Biochemist: The target is the transcriptional repressor PagR family protein from Bacillota, and the binder is a nanobody, with both chains numbered sequentially as shown.
Target sequence: MENIKMNNLNDDELYVVNLAERLKAVSHPARLCIVKKLYINGECNVSYFTGCMDVSQSGISQHLSKLKDLGIVTARKQGTESYYSLVDENIIRLVKTFFTEGKDE
Starting nanobody sequence: QVKLQESGGGLVQPGGSLRLSCASSVPISSFNRMGWYRQAPGKQRELVAGINDVGITNYADSVKGRFTISRDDAKNTVFLQMNSLTTEDTAVYYCNAQLVRDGELDQYWGQGTQVTVSS

Structure prediction before any mutation:
């Protein structure tokens, strides 16, 4: 596999690297389910995702942490609850494209 | 500069209906999501109903079957039809719009409209 040279990347090359990292992150079925639910329902807490691909609540929390670290979702705390929202424009566009096309038939 | 203006609030008897409107100074197609929130005295502001940019809706359990959110992109307006009102629906109702831009979630709020359900 070829290694990407990280220094001296121009703006277009940096965009490609960042987009590829985001696409890799959402290629996981549980994380894709999470971002789909956030797009459809808006802000959600962790318990809302427990039906995603039969993943445990601790597994859901780990997936949300990865999405947050990449800037795909943001979190706010209210008491002991954390509430998540989508904030990545490219991931929003991806989910809108692939999960609502059948609605327009 | 985004401006949201609510209308349609007022006094109504239990079992009655009201229709709230939220007019936007910019095309509502520019937002990722719009919705209605409410706040009763001494309580936290809570979601009532939301609608995303493809028309998918969601509702608080307490209003399902009684309230309907809709949007009219040509009029730049979001509506909340409120049927079978009870005194527990008494609150200030706020219009909300959400925009994702540059990795940030921006929210815009109207000033609110009072709904009072009283016999």
């Amino acid at each position: 596999m070829e290694n990407i040279k990280m220094n001296n990347l121009n703006d277009d090359e940096l965009y490609v690297v960042n987009l590829a990292e985001r696409l890799k992150a959402v290629s996981h079925p549980a994380r894709l389910c999470i971002v789909k639910k956030l797009y459809i329902n808006g802000e959600c807490n962790v318990s809302y995702f427990t039906g995603c691909m039969d993943v445990s609540q601790s597994g859901i929390s780990q997936h949300l942490s990865k999405l947050k670290d990449l800037g795909i979702v943001t979190a706010r705390k209210q008491g002991t609850e954390s509430y998540y929202s989508l904030v990545d424009e490219n991931i929003i566009r991806l989910v809108k494209t692939f999960f609502t096309e059948g609605k327009d038939e | 500069q985004v401006k949201l203006q609510e209308s349609g609030g007022g006094l109504v008897q239990p079992g009655g209906s009201l229709r709230l409107s939220c007019a936007s100074s910019v095309p509502i197609s520019s937002f990722n999501r719009m919705g209605w929130y409410r706040q009763a005295p001494g309580k936290q502001r809570e979601l009532v109903a939301g609608i995303n940019d493809v028309g998918i809706t969601n509702y608080a359990d307490s209003v399902k079957g009684r309230f309907t959110i809709s949007r009219d992109d040509a009029k730049n307006t979001v509506f909340l039809q409120m049927n079978s009102l009870t005194t527990e629906d008494t609150a200030v109702y706020y219009c909300n719009a959400q925009l994702v831009r540059d990795g940030e979630l921006d929210q815009y709020w109207g000033q609110g409209t009072q709904v009072t359900v009283s016999s």
Every structure here, and every gain, loss or tie in binding, is a computed estimate and not a laboratory measurement. Trial 1 combines Asn52Phe + Leu105Ile. In the parent sequence, Asn52 in CDR2 hydrogen-bonds to the backbone of the target's Tyr39, while Leu105 in CDR3 only grazes the target's Ser85 and Val87. Would Asn52Phe + Leu105Ile help or hurt the interaction with the target?

Structural biologist: Hurt, and by a large margin, according to the prediction. The model finds no placement of this variant it can trust, so there are no new contacts to read. A likely factor is that phenylalanine's side chain cannot form the hydrogen bond Asn52 made, but the two mutations came together and can't be separated. The parent sequence stays as it was.

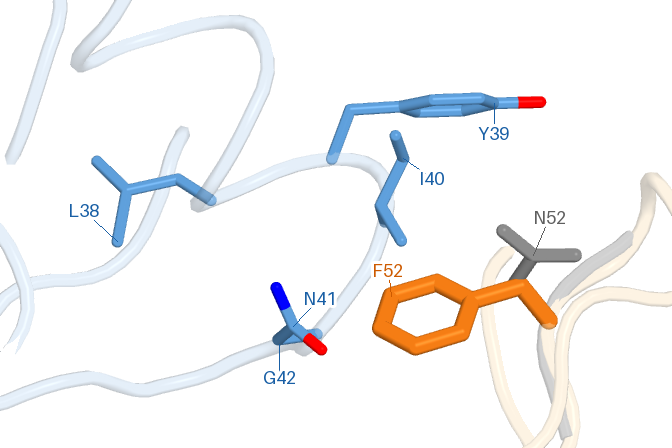
Close-up of Asn52Phe laid onto the earlier design's pose, with the old side chain in gray, the new one in orange and target residues Leu38, Tyr39, Ile40, Asn41 and Gly42 in blue. Here and below, any dashes link polar atoms that lie close in one sampled model; some don't hold up in repeat predictions, and the text doesn't count them.

Biochemist: Trial 2 is Asp53Asn, also in CDR2. Asp53 hydrogen-bonds to the target's Tyr39 and forms a salt bridge with its Lys96, both on helices. Does Asp53Asn disrupt the binder's association with the target?

Structural biologist: Yes, the association is predicted to be strongly disrupted. Again the model offers no reliable pose, so the contacts of Asn53 are unknown. Asparagine is close to aspartate in size but carries no charge, so the lost attraction to Lys96 is the probable reason. The mutation is not kept.

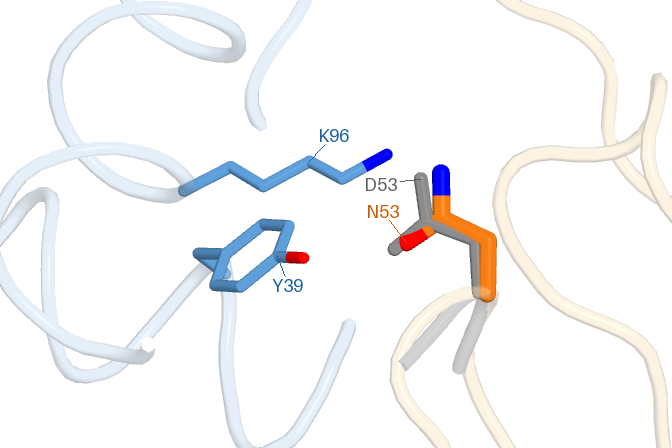
Close-up of Asp53Asn laid onto the earlier design's pose, with target residues Tyr39 and Lys96.

Biochemist: Trial 3 pairs Asp53His + Ile56Glu. Asp53 has the Tyr39 and Lys96 contacts we just discussed, and Ile56, further along CDR2, packs against the target's Ile40. Would the Asp53His + Ile56Glu variant hurt the binder's grip on the target?

Structural biologist: Yes, it is predicted to weaken binding severely. No trustworthy pose emerges here either. The pair removes a negative charge that faced Lys96 and puts a charged side chain where a greasy one met Ile40. Either change could plausibly do harm, and this trial can't apportion the blame. The parent sequence is unchanged.

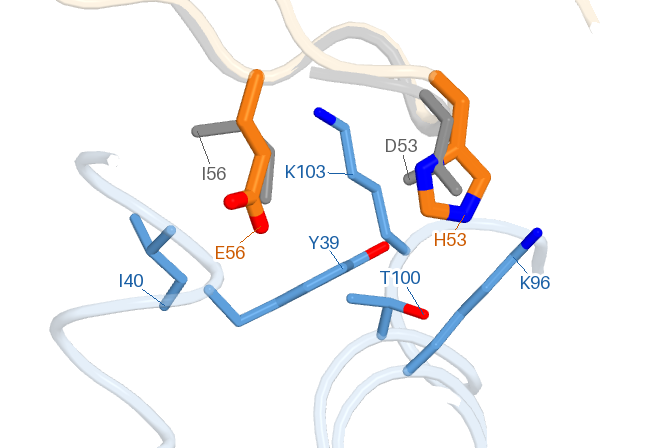
Close-up of Asp53His and Ile56Glu laid onto the earlier design's pose, with target residues Tyr39, Ile40, Lys96, Thr100 and Lys103.

Biochemist: Trial 4 is Arg33Phe + Glu104Asn. Arg33 in CDR1 hydrogen-bonds to the backbone of the target's Tyr39 and Ile40 and packs on Asn41 and Gly42. Glu104 in CDR3 makes only slight contact with Val87. For my report I need a short answer, if you would be so kind: what is the expected effect of Arg33Phe + Glu104Asn on binding?

Structural biologist: Expected to enhance binding. Phe33 gives up the arginine's hydrogen bonds but still packs on Asn41 and Gly42, and Asn104 touches Val87 as lightly as before. Elsewhere, the binder's Asn58 now hydrogen-bonds to the backbone of Ile40, Gln98 does the same with the backbone of Glu43, and Leu105 packs on Glu43. Those gains may outweigh the lost bonds, though the credit can't be divided between the two mutations. Both are carried into the new parent sequence.

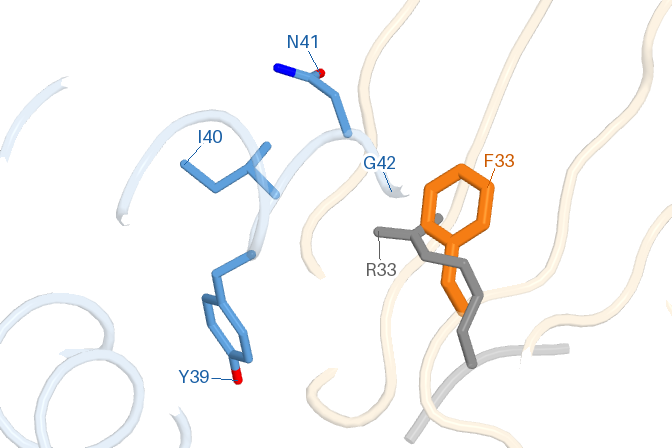
Close-up of Arg33Phe with target residues Tyr39, Ile40, Asn41 and Gly42.

Biochemist: Trial 5 is Gly103Ala in CDR3. Gly103 sits at the edge of the interface, just brushing the target's Val87. Would Gly103Ala help or hurt the interaction with the target?

Structural biologist: Neither, really; the prediction is about level. Ala103 brushes Val87 just as glycine did. One extra methyl group at such a loose contact probably has little to act on. The parent sequence keeps Gly103.

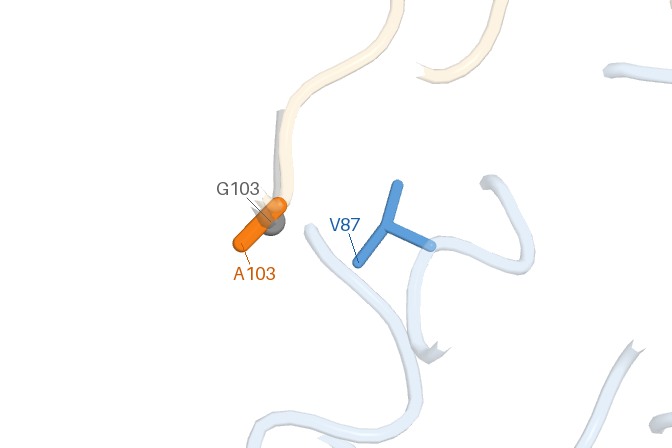
Close-up of Gly103Ala with target residue Val87.

Biochemist: Trial 6 returns to CDR2 with Asp53Thr. In the current parent sequence, Asp53 still hydrogen-bonds to Tyr39 and pairs with Lys96. Does Asp53Thr disrupt the binder's association with the target?

Structural biologist: Yes, the association is predicted to be disrupted. This time there is a pose to inspect: Thr53 has only a faint contact with Tyr39 and none listed with Lys96. Threonine is polar but uncharged, so, as with asparagine, the missing negative charge is the likely problem. Asp53 stays.

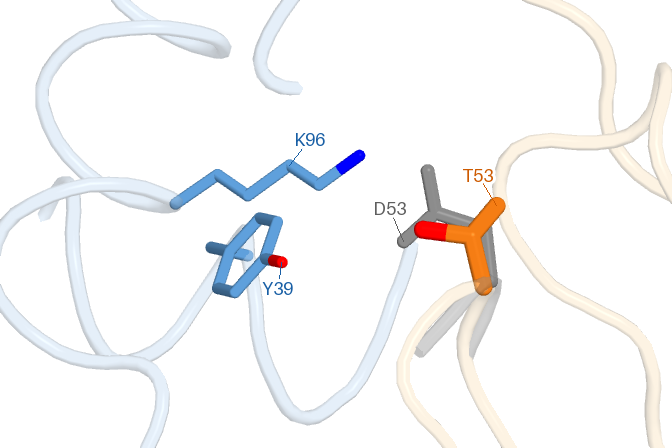
Close-up of Asp53Thr with target residues Tyr39 and Lys96.

Biochemist: Trial 7 is Asn58Arg + Gly103Ala. Asn58, at the far end of CDR2, hydrogen-bonds to the backbone of the target's Ile40 and packs on Asn41, while Gly103 only brushes Val87. Would the Asn58Arg + Gly103Ala variant hurt the binder's grip on the target?

Structural biologist: Yes, it is predicted to weaken binding. Arg58 hydrogen-bonds to the backbone of Asn41 and packs on Asn41 and Tyr48, and Ala103 still just brushes Val87. Since Gly103Ala alone was neutral in this same parent sequence, suspicion falls on Arg58. Its contacts don't explain the loss; the side chain's bulk or charge may be poorly suited here. Neither mutation is kept.

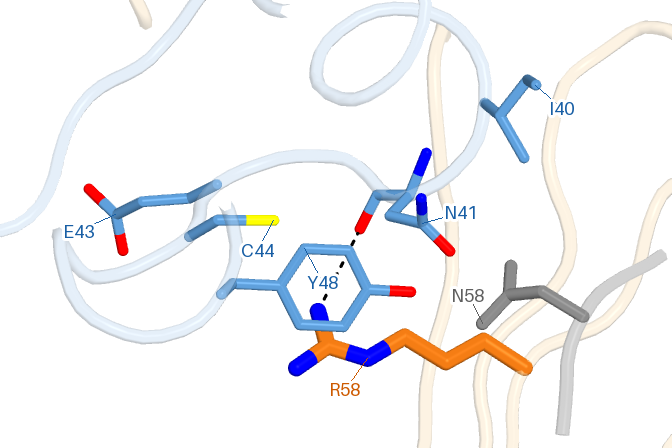
Close-up of Asn58Arg with target residues Ile40, Asn41, Glu43, Cys44 and Tyr48.

Biochemist: Trial 8 is Val100Ala in CDR3. Val100 packs on the target's Val87 and Ile92. For my report I need a short answer, please: what is the expected effect of Val100Ala on binding?

Structural biologist: Expected to diminish binding. Ala100 comes near Leu86, Val87, Glu89 and Ile92, but touches each only weakly. Alanine is smaller than valine, so it probably fills this greasy patch less well. The parent sequence keeps Val100.

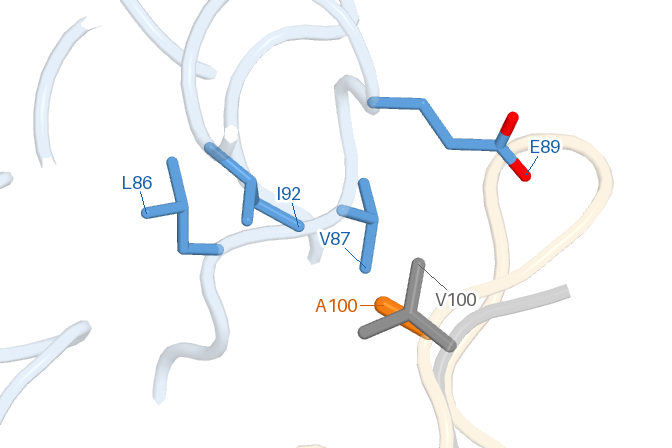
Close-up of Val100Ala with target residues Leu86, Val87, Glu89 and Ile92.

Biochemist: Trial 9 is Leu105Asp. Leu105 in CDR3 now packs on the target's Glu43 and Ser85. Would Leu105Asp help or hurt the interaction with the target?

Structural biologist: Hurt, by the prediction. Asp105 packs on Ser85 and gains a hydrogen bond to it, but its negative charge lies close to that of Glu43. Repulsion between the two acids probably costs more than the new bond returns. Leu105 stays.

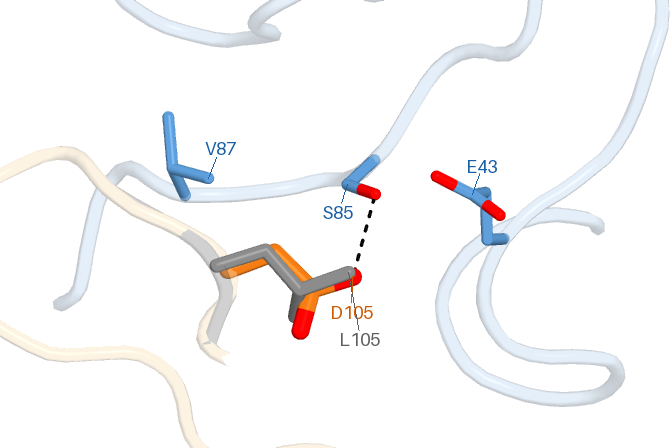
Close-up of Leu105Asp with target residues Glu43, Ser85 and Val87.

Biochemist: Trial 10 is Asn58Thr. Asn58 still hydrogen-bonds to the backbone of Ile40 and packs on Asn41. Does Asn58Thr disrupt the binder's association with the target?

Structural biologist: No, the association is predicted to be promoted. Thr58 packs on Asn41 and hydrogen-bonds to it, in place of the bond to Ile40's backbone. That is one bond exchanged for another, so the contacts alone don't account for the gain. A compact side chain that is still polar may simply suit this spot. Thr58 joins the parent sequence.

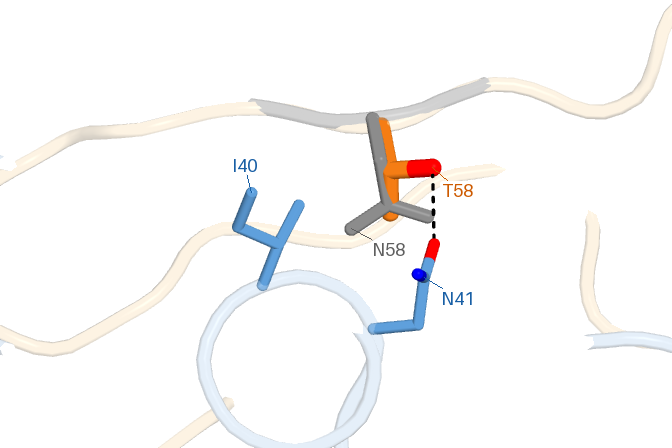
Close-up of Asn58Thr with target residues Ile40 and Asn41.

Biochemist: Trial 11 tests that same position with Thr58Ile. Thr58 packs on and hydrogen-bonds to the target's Asn41. Would the Thr58Ile variant hurt the binder's grip on the target?

Structural biologist: Yes, it is predicted to weaken binding. Ile58 still packs on Asn41 but makes no hydrogen bond, and the binder's Asn52 also loses its bond to the backbone of Tyr39. Isoleucine has no polar group in its side chain to satisfy Asn41, which is the likely reason. Thr58 remains.

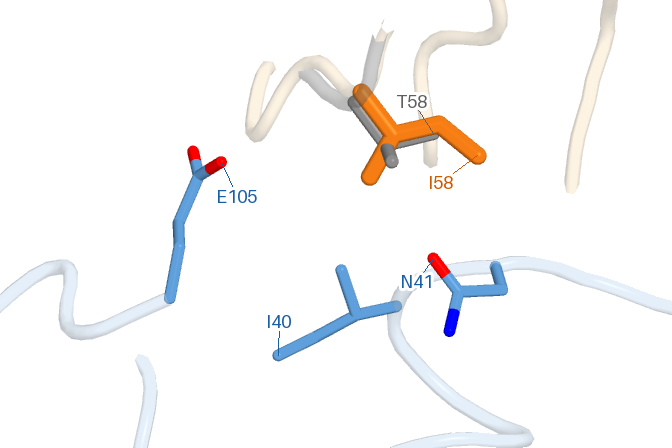
Close-up of Thr58Ile with target residues Ile40, Asn41 and Glu105.

Biochemist: Trial 12 is Val100Ser + Leu105Ser, both in CDR3. Val100 packs on Val87 and Ile92, and Leu105 packs on Glu43 and Ser85. A short answer for the report, if you would: what is the expected effect of Val100Ser + Leu105Ser on binding?

Structural biologist: Expected to diminish binding, and greatly. Ser100 hydrogen-bonds to the backbone of Leu86 and packs on Val87, but Ile92 is lost. Ser105 hydrogen-bonds to Ser85 without the former packing. The binder's Asp102 also ends up near the target's Glu89, like charge facing like. The new hydrogen bonds apparently don't repay the lost greasy contact, though the share of each serine is unknown. Neither is kept.

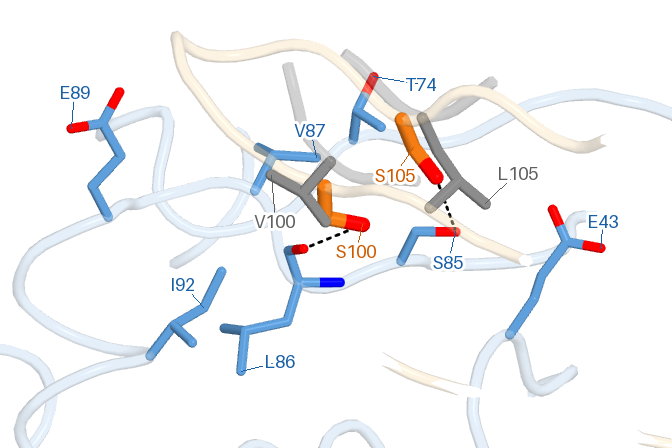
Close-up of Val100Ser and Leu105Ser with target residues Glu43, Thr74, Ser85, Leu86, Val87, Glu89 and Ile92.

Biochemist: Trial 13 is Gln107Lys, near the end of CDR3. Gln107 hydrogen-bonds to the target's Glu43. Would Gln107Lys help or hurt the interaction with the target?

Structural biologist: Hurt, by a wide margin in the prediction. Lys107 does pack on Glu43 and form a salt bridge with it. But it also sits close to Arg76, another positive charge, and Asp102 again lies near Glu89. Repulsion at those two places may outweigh the salt bridge. Gln107 stays.

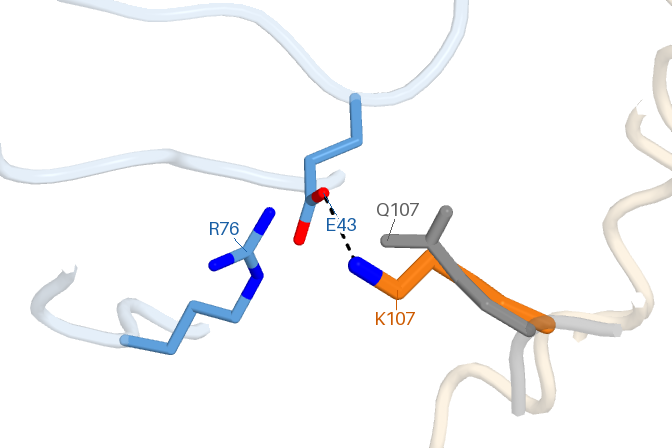
Close-up of Gln107Lys with target residues Glu43 and Arg76.

Biochemist: Trial 14 is Val54Gly, in the middle of CDR2. Val54 packs on the target's Tyr39, Lys96 and Thr100. Does Val54Gly disrupt the binder's association with the target?

Structural biologist: No, the association is predicted to be promoted. Gly54 gives up the valine's packing, but its own backbone now hydrogen-bonds to Tyr39. Next to it, Asn52 packs on Tyr39 and Asp53 packs on Lys96. Removing the side chain may let the loop sit more favorably against the helices. Gly54 enters the parent sequence.

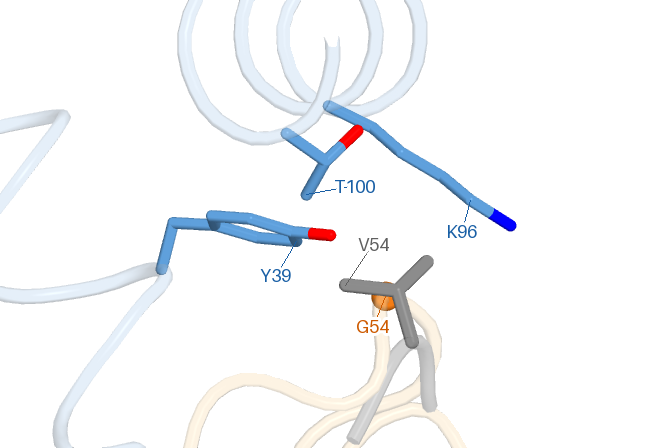
Close-up of Val54Gly with target residues Tyr39, Lys96 and Thr100.

Biochemist: Trial 15 is Asp53Gly + Leu105Tyr. Asp53 hydrogen-bonds to Tyr39 and packs on Lys96, and Leu105 packs on Glu43 and Ser85. Would the Asp53Gly + Leu105Tyr variant hurt the binder's grip on the target?

Structural biologist: Yes, it is predicted to weaken binding. Gly53 hardly reaches Lys96, and Gly54's backbone bond to Tyr39 disappears. Tyr105 packs on Glu43 and Ser85 much as leucine did. Asp102 gains a backbone hydrogen bond to Glu89, yet its charge lies close to that acid. The loss of Asp53's side chain is a reasonable suspect, given the earlier trials there, but tyrosine's part isn't isolated. The parent sequence stands.

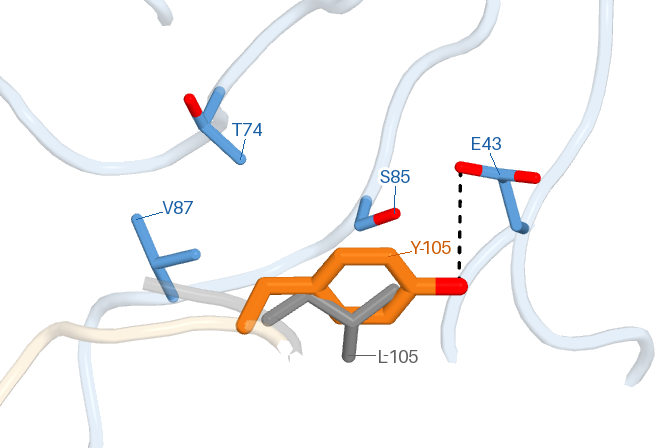
Close-up of Leu105Tyr with target residues Glu43, Thr74, Ser85 and Val87.

Biochemist: Trial 16 is Gln98Arg, at the start of CDR3. Gln98 hydrogen-bonds to the backbone of the target's Glu43. For the report, briefly: what is the expected effect of Gln98Arg on binding?

Structural biologist: Expected to diminish binding. Arg98 packs on Gly42 and Glu43, forms a salt bridge with Glu43 and hydrogen-bonds to Ser85. The binder's Tyr37, Gln44 and Asp102 gain hydrogen bonds to Glu43, Gln78 and Glu89 respectively. In exchange, Leu105 loses its packing on Glu43 and Ser85, and Gln107 loses its bond to Glu43. The larger, charged side chain probably upsets neighbors that already worked well together. Gln98 stays.

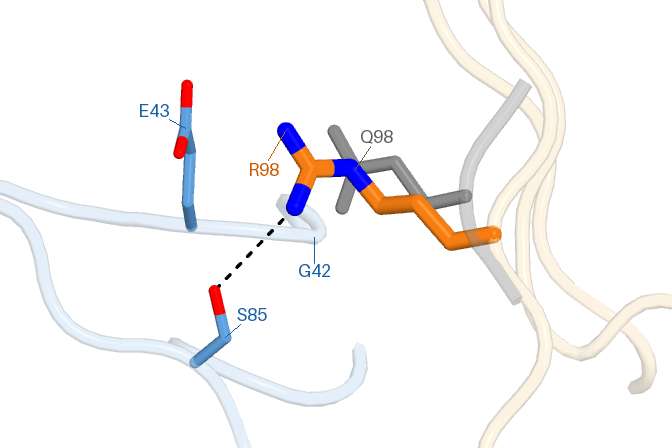
Close-up of Gln98Arg with target residues Gly42, Glu43 and Ser85.

Biochemist: Which design comes out on top, then?

Structural biologist: The parent sequence after Val54Gly. It carries Arg33Phe, Glu104Asn, Asn58Thr and Val54Gly, and is predicted to bind far better than the starting nanobody.
Final nanobody sequence: QVKLQESGGGLVQPGGSLRLSCASSVPISSFNFMGWYRQAPGKQRELVAGINDGGITTYADSVKGRFTISRDDAKNTVFLQMNSLTTEDTAVYYCNAQLVRDGNLDQYWGQGTQVTVSS

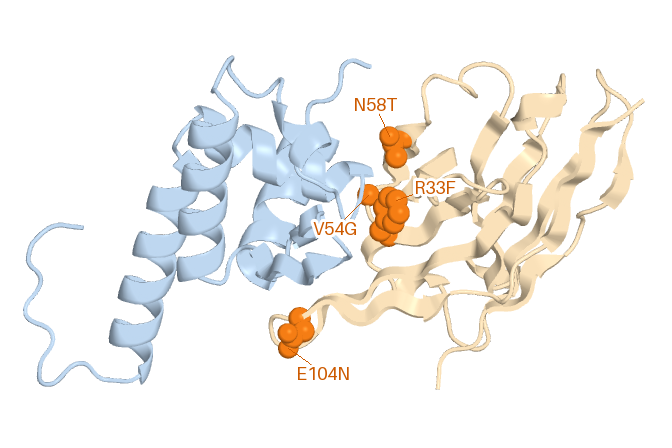
The whole final complex, with the target in pale blue, the binder in pale orange and the side chains that differ from the start as orange spheres.

Biochemist: What does this target want from a binder?

Structural biologist: In CDR2, the predictions favor a negative charge at 53, facing Tyr39 and Lys96. Asparagine and threonine each fell short alone, and histidine and glycine did so in pairs. Position 58 favors a small polar side chain beside Asn41: threonine beats asparagine, isoleucine is worse, and arginine looks poor. Glycine is preferred to valine at 54. Keeping Asn52 by Tyr39 and a greasy Ile56 against Ile40 and Thr100 seems wise, though their replacements were tested only in pairs.

In CDR1, Phe33 packs well on Asn41 and Gly42, but its benefit can't be separated from that of Glu104Asn.

In CDR3, Val100 should stay greasy and large enough to fill the space by Val87 and Ile92. Leu105 suits Glu43 and Ser85; aspartate there is unfavorable, while serine and tyrosine were tried only in losing pairs. Gln98 and Gln107 favor neutral, polar contact with Glu43. Position 103 tolerates alanine.

As for what to avoid: an acid close to Glu43, a lysine at 107 near Arg76, and the assumption that a new salt bridge must help. Both of those made to Glu43 came with weaker predicted binding.